Changes to a minibinder against a CipC-like antibiotic response protein

The target was the CipC-like antibiotic response protein from Tremellales.

Target sequence: MPGLLNKIKHKIDPTVSSHPLAIQRDEFLAVKPEAPVEKKAHFTHEVVGAAAAFEALKAYRHHQSENGGGRPTHARGKEMVAGLSAGYVVKLIEEKGLPFTSEKDKKKFQANATKSAHKDALRGLRDSGMYQAHELDPITDDEKHGHQL

Starting binder: SKKLIRRILKVWDKIKDLQDRILRRAERFERRMDRMDPGSGAAKRRMARFEKWLNKQYAKLARLRARYKRIQAAIRAAR

Co-folded model of the target and the binder:
Amino acid sequence: MPGLLNKIKHKIDPTVSSHPLAIQRDEFLAVKPEAPVEKKAHFTHEVVGAAAAFEALKAYRHHQSENGGGRPTHARGKEMVAGLSAGYVVKLIEEKGLPFTSEKDKKKFQANATKSAHKDALRGLRDSGMYQAHELDPITDDEKHGHQL
Amino acid sequence: SKKLIRRILKVWDKIKDLQDRILRRAERFERRMDRMDPGSGAAKRRMARFEKWLNKQYAKLARLRARYKRIQAAIRAAR
């Protein structure tokens, strides 16, 4: 059976090359604070979440390179990227000056964006290539958007 | 739209889940075959069953990828 797993890996291609919302994510990240409100009001919490997770994974990868290749366990890495992604949701909303009609609406949007960012950050860490298969924790519902089977 | 966003994220998860299930089953199958005489009738029957199952999974994966691409195109058209 030599080469069976390699043949299967080539046939299935184990990754989708980019996040499904990568275009919208990149549009959001390019928004300048001085942009008109009309150009800021249409971004969904899923797009903001994807952006926050993207930034969290970049920050985590930078942390790894500064530590001379010594990295946390997958479990610890999940905690770190989750914390980073939650922080980036708040930071991006404030820096971009996203408009809200009330503080209640802003808090609800932040909560929803944080949940979406959490899922994307955990999935992104798993798919990053920073961990070998035997190092990964079992996949959990926290890593999925459409888990309601 | 919000509906298309929910749909593509769900299909994306399903693709990833199916790929993971294929790889895990293939690893288990490979270990089992390593304990068998490769020329035996039992090993040949197990290989045939695995290949039939595997081809069914490839068909499922192709359908999910087609759905992903259709939803992706719909999202682009709505922009």

Every structure and binding outcome here was computed, and none was measured.

The first mutant carried W12Y, K16Y and E27F, and was predicted to bind much like the starting design, which remained the current lead. Y12 kept the tryptophan's packing against target V16, H19 and P20, suggesting that another aromatic ring could serve there. Y16 traded a salt bridge to target D127 for a hydrogen bond and wider packing, and F27 reached target H134, but binder I22 and E30 lost contacts.

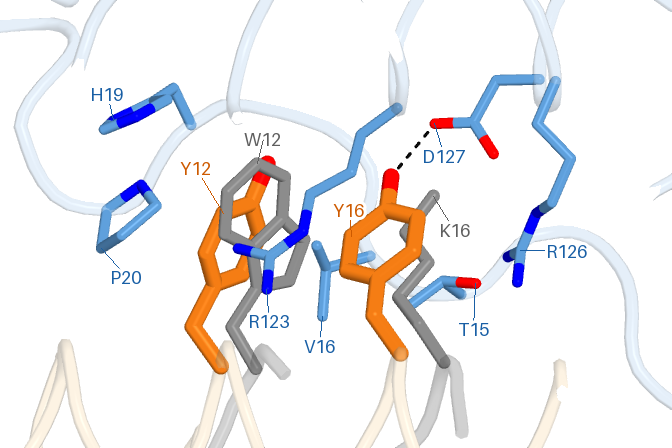
W12Y and K16Y near target H19, P20, R123 and D127, with old side chains gray, new ones orange and target residues blue. Only one of the repeated predictions is pictured each time, with dashes for its possible hydrogen bonds; the text follows the consensus of the predictions, so the two can differ.

The binder with I5T, W12Q and Y58F was a far weaker predicted hit than the current lead. I5 had rested on target L21 and E46, and Y58 on target K11 and I12. The mutant could not be placed reliably; losing the ring at binder position 12 was a plausible cause, though not isolated.

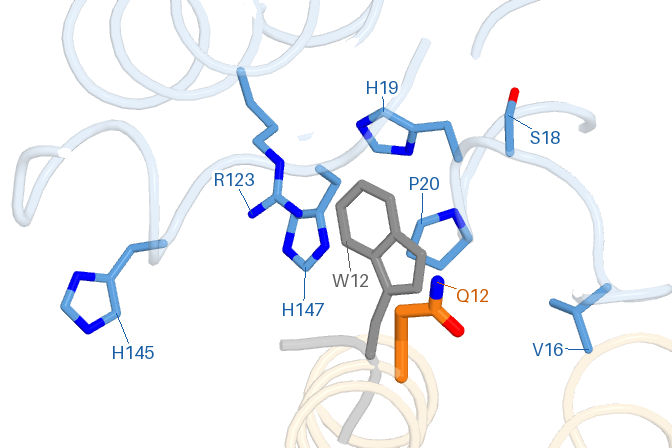
W12Q near target V16, H19 and P20.

The K16V, Q19V and R65G variant was expected to bind less avidly than the current lead. The salt bridge from K16 to target D127 disappeared, as did the hydrogen bonds from Q19 and R65 to the backbone of target I12. Valine and glycine offer no polar side chain, so these losses may have added up.

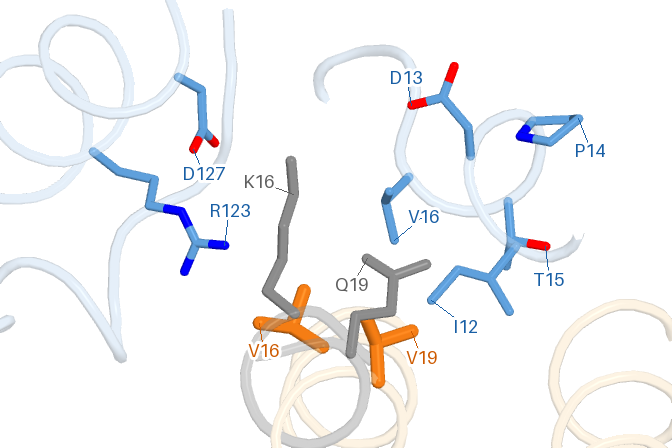
K16V and Q19V near target I12, R123 and D127.

Introduced into the current lead, R79A preserved modelled binding. The binder's last residue gave up a salt bridge to target E27, which apparently contributed little, as is common at a mobile chain end.

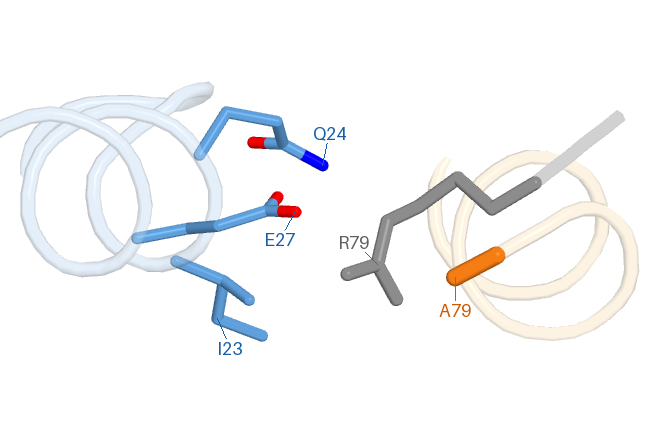
R79A near target I23, Q24 and E27.

According to the prediction, D17P made the binder worse at holding the target. D17 had only grazed target K144, proline made no lasting contact, and binder E30 came away from target L5. Proline lacks the backbone NH that a helix relies on and probably disturbed the binder's first helix.

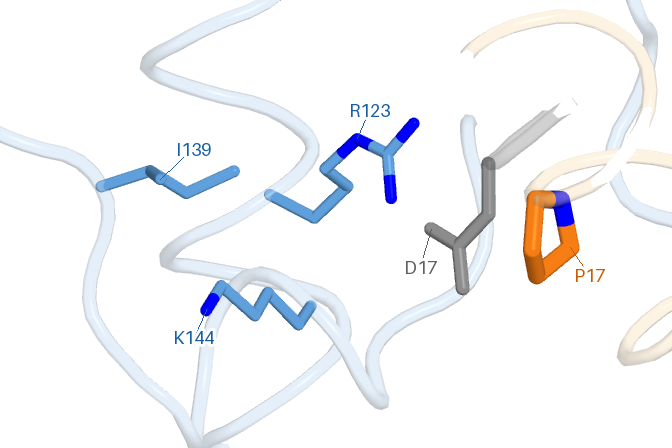
D17P near target R123, I139 and K144.

Carrying W12M, the binder was greatly impaired in predicted binding relative to the current lead, and no trustworthy arrangement of the complex emerged. This change isolated position 12, suggesting that a flexible hydrophobic chain could not replace a broad, flat ring against target H19 and P20.

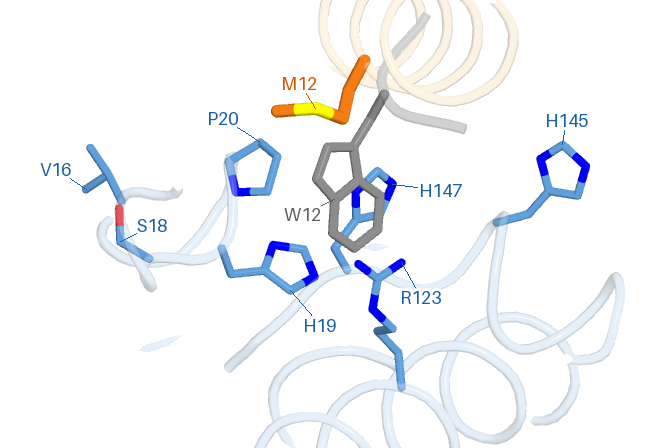
W12M near target V16, H19 and P20.

With R65Q, the binder was computed to bind as before. The arginine's hydrogen bond to the backbone of target I12 gave way to glancing contact with target I12, P14 and T15. That bond alone seemed dispensable, and the current lead stayed.

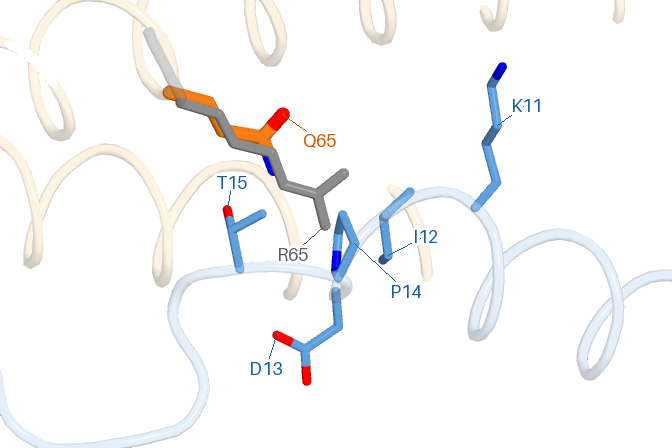
R65Q near target I12, P14 and T15.

The I22F mutant was a weaker predicted hit than the current lead. Phenylalanine still lay against target I12, and binder D20 gained contact with target I139. The contacts did not explain the decline, though the ring may have fitted less well than isoleucine.

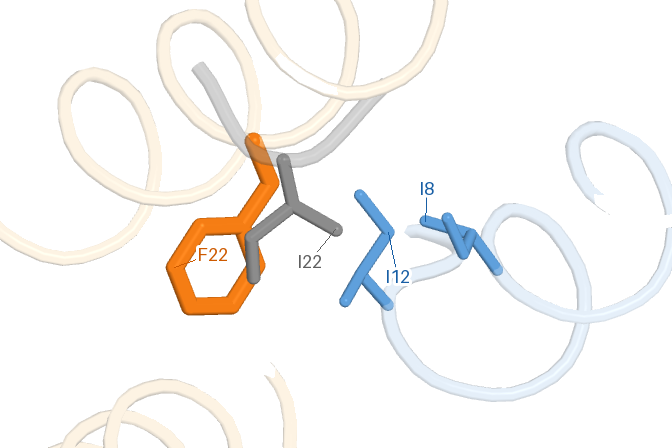
I22F near target I8 and I12.

The R21K variant was expected to bind more avidly than the current lead. Neither arginine nor lysine at this first-helix position touched the target consistently, so the contacts offered no explanation. The mutant became the current lead, and R21K was carried forward.

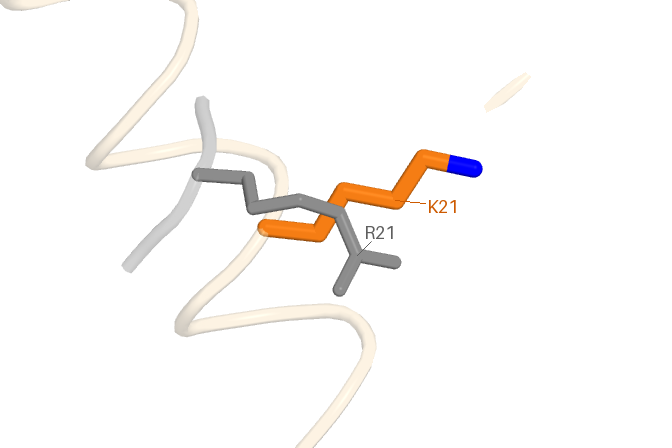
R21K, with no target residue close enough to be drawn.

Introduced together, D17T, I22Y and L23Q greatly loosened modelled binding. Y22 stayed on target I12 and T17 skimmed target R123 and K144, but Q23 lost the leucine's packing against target K9 and I12. Binder Q19 and R65 also lost their hydrogen bonds to target I12. A poorer fit around that residue seemed likely, though no single change could be blamed.

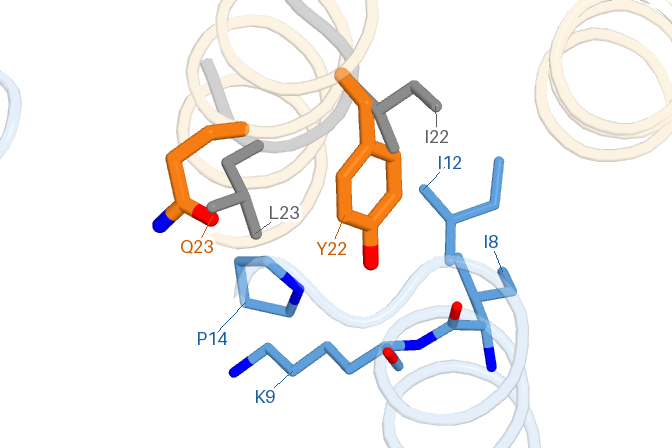
L23Q and I22Y near target I8, K9 and I12, with the old binder laid onto the new pose.

In the prediction, Y58D left the binder worse at holding the target than the current lead. On the second helix, tyrosine's packing against target K11 and I12 was replaced by a salt bridge to K11, and binder L54 left target I8. The charge pair apparently did not repay the lost nonpolar contact.

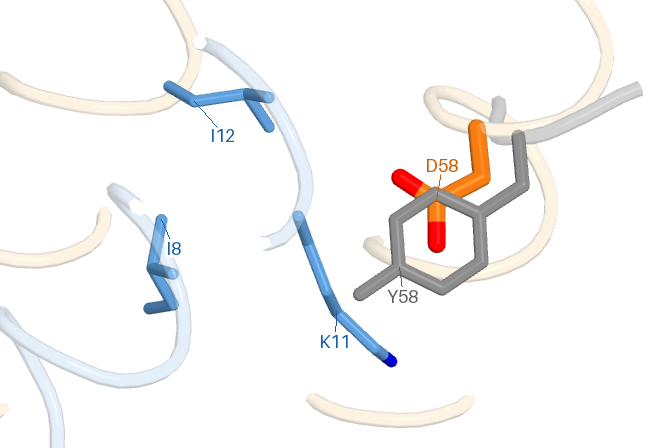
Y58D near target I8, K11 and I12.

Carrying A26I, the binder fell far below the current lead in computed binding. Alanine had just brushed target L5 and I8, yet the larger isoleucine held no stable contact. Binder Q19, L23 and E27 lost contacts with target I12, K9 and L5, respectively, although binder Y58 gained a hydrogen bond. The added bulk may have displaced this target helix.

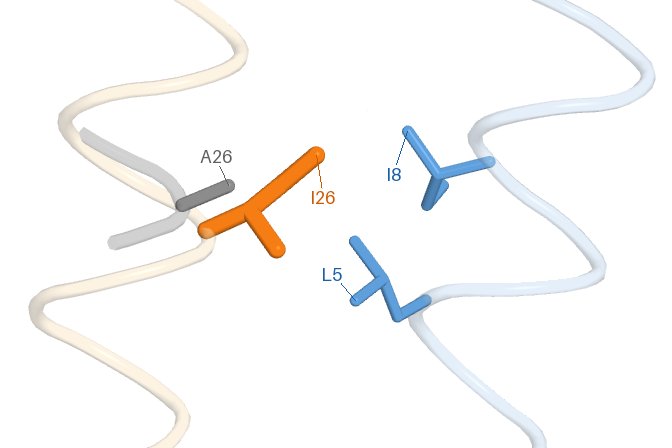
A26I near target L5 and I8.

With I22M, the binder was predicted to bind less readily than the current lead. Methionine lost the contact with target I12, as did binder Y58. Taken with I22F, this suggested that isoleucine's compact, branched shape mattered beyond its hydrophobicity.

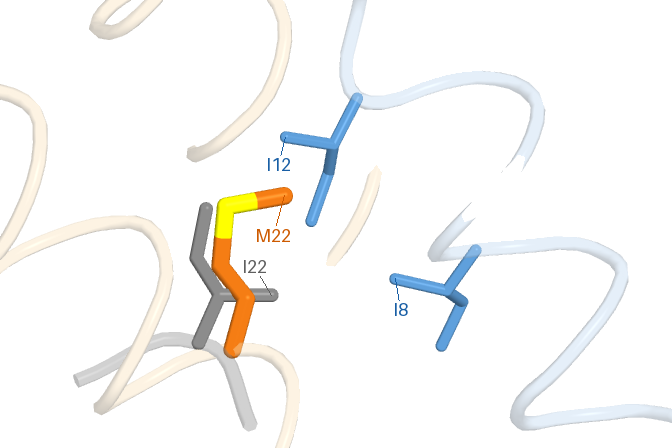
I22M near target I8 and I12.

The binder with W12S, L23S and R65E was a far weaker computed hit than the current lead. The small serines gave up the packing of W12 against target H19 and P20 and of L23 against target K9 and I12, while E65 hydrogen-bonded to target T15. Given W12M, removing the ring might have sufficed, but the effects were not separated.

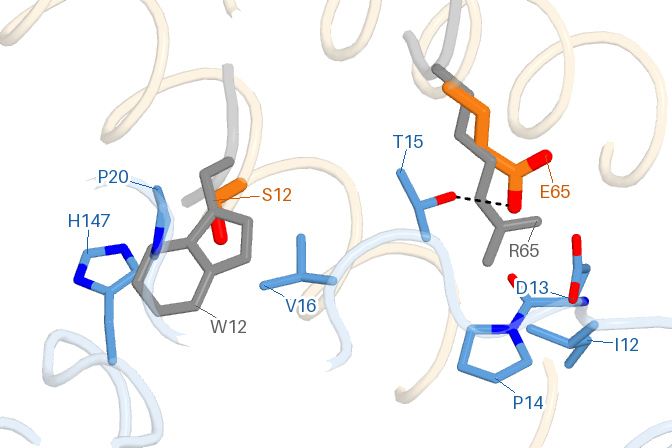
W12S and R65E near target I12, T15, V16 and P20.

The E30I variant was expected to bind about as well as the current lead and was not kept. Isoleucine retained contact with target L5 and added target M1 and L4, but covering more of this nonpolar end brought no evident benefit.

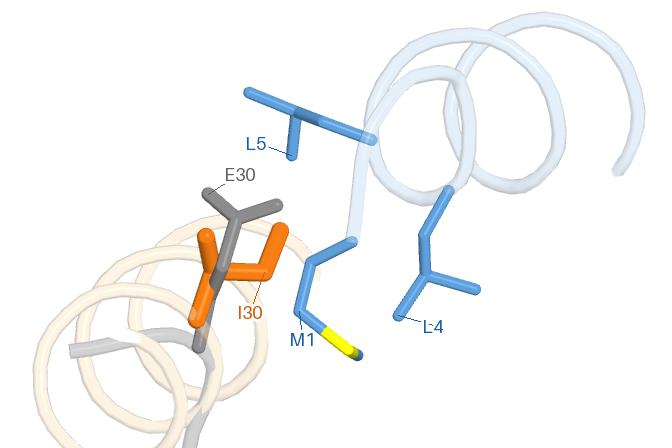
E30I near target M1, L4 and L5.

Placed in the current lead, D13I sharply loosened predicted binding. Aspartate had lightly touched target H145 and H147; isoleucine settled against H145, while binder L9 left target P20. These shifts hardly explained so large a drop. In the first mutant, D13 had paired with target K119 and R123, so its negative charge may have suited this basic region.

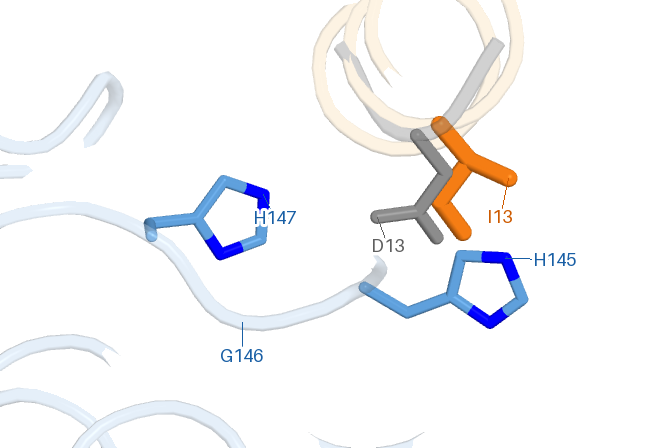
D13I near target H145, G146 and H147.

According to the prediction, Y68F made the binder no better or worse at holding the target, and the current lead stayed. Tyrosine had made marginal contact with target S18 and P20, and phenylalanine rested on P20. The hydroxyl appeared unnecessary in this setting.

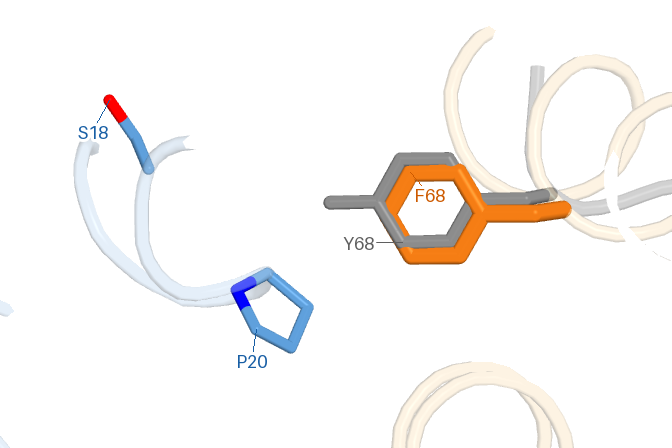
Y68F near target S18 and P20.

Carrying K16Q, Q19K and E27A, the binder was improved in predicted binding over the current lead, and all three changes were kept. Q16 hydrogen-bonded to target R126, while the salt bridge to target D127 passed from binder position 16 to K19. That lysine stayed against target I12 without the former backbone hydrogen bond, and lay near the like charge of target R126. A27 scarcely reached target L5 and binder L9 left target P20, but binder L23 and R24 gained packing against target R126 and P138, respectively. Broader engagement around target R126 may have produced the gain, though no change was tested alone.

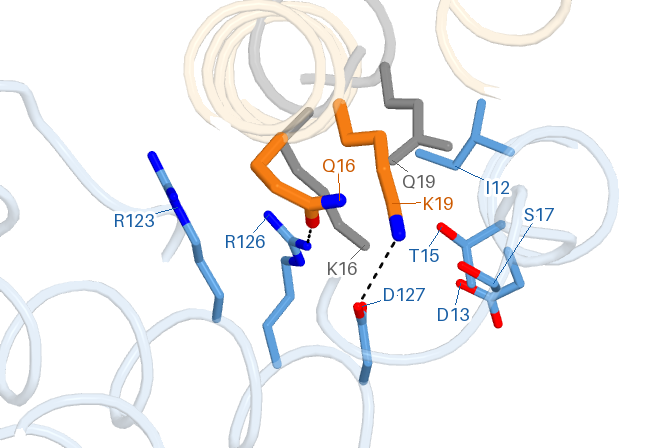
Q19K and K16Q near target I12, R123, R126 and D127.

The best design overall combined K16Q, Q19K, R21K and E27A. It was predicted to bind far better than the start, with a confidently modelled interface.

Final binder: SKKLIRRILKVWDKIQDLKDKILRRAARFERRMDRMDPGSGAAKRRMARFEKWLNKQYAKLARLRARYKRIQAAIRAAR

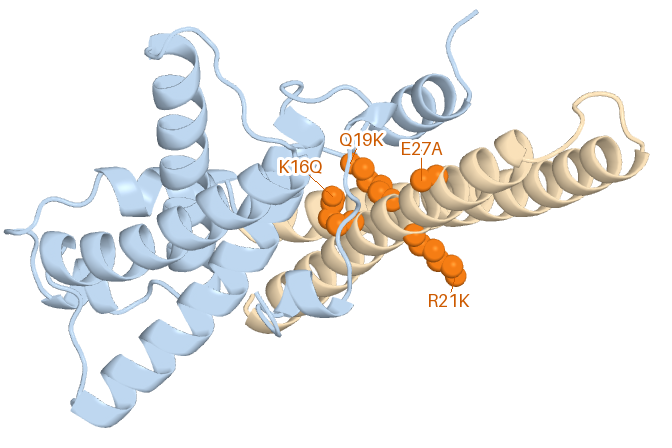
The whole final complex, with the target pale blue, the binder pale orange and side chains that differ from the start as orange spheres.

For this target, the predictions favored an aromatic ring at binder position 12 against target H19 and P20, with nonpolar I5, I8 and L9 alongside. Tryptophan was retained, and tyrosine was tolerated amid other changes. Around target I8 and I12, they favored closely fitted hydrophobic binder residues: isoleucine at 22, a small alanine at 26, tyrosine at 58 and probably leucine at 23, supported by F50, L54 and L61.

The target's charged patch was best met by polar partners. In the final model, binder D13, D17 and D20 paired with basic target residues among K119, R123, R126 and K144, binder Q16 hydrogen-bonded to target R126, and binder K19 paired with target D127. Lysine was favored at binder position 21 for no visible reason, while positions 30, 65, 68 and 79 each tolerated a substitution. The predictions argued against removing the ring at 12, replacing the acid at 13 with a hydrophobe, putting proline at 17, reshaping 22, adding bulk at 26 or exchanging the ring at 58 for an acid.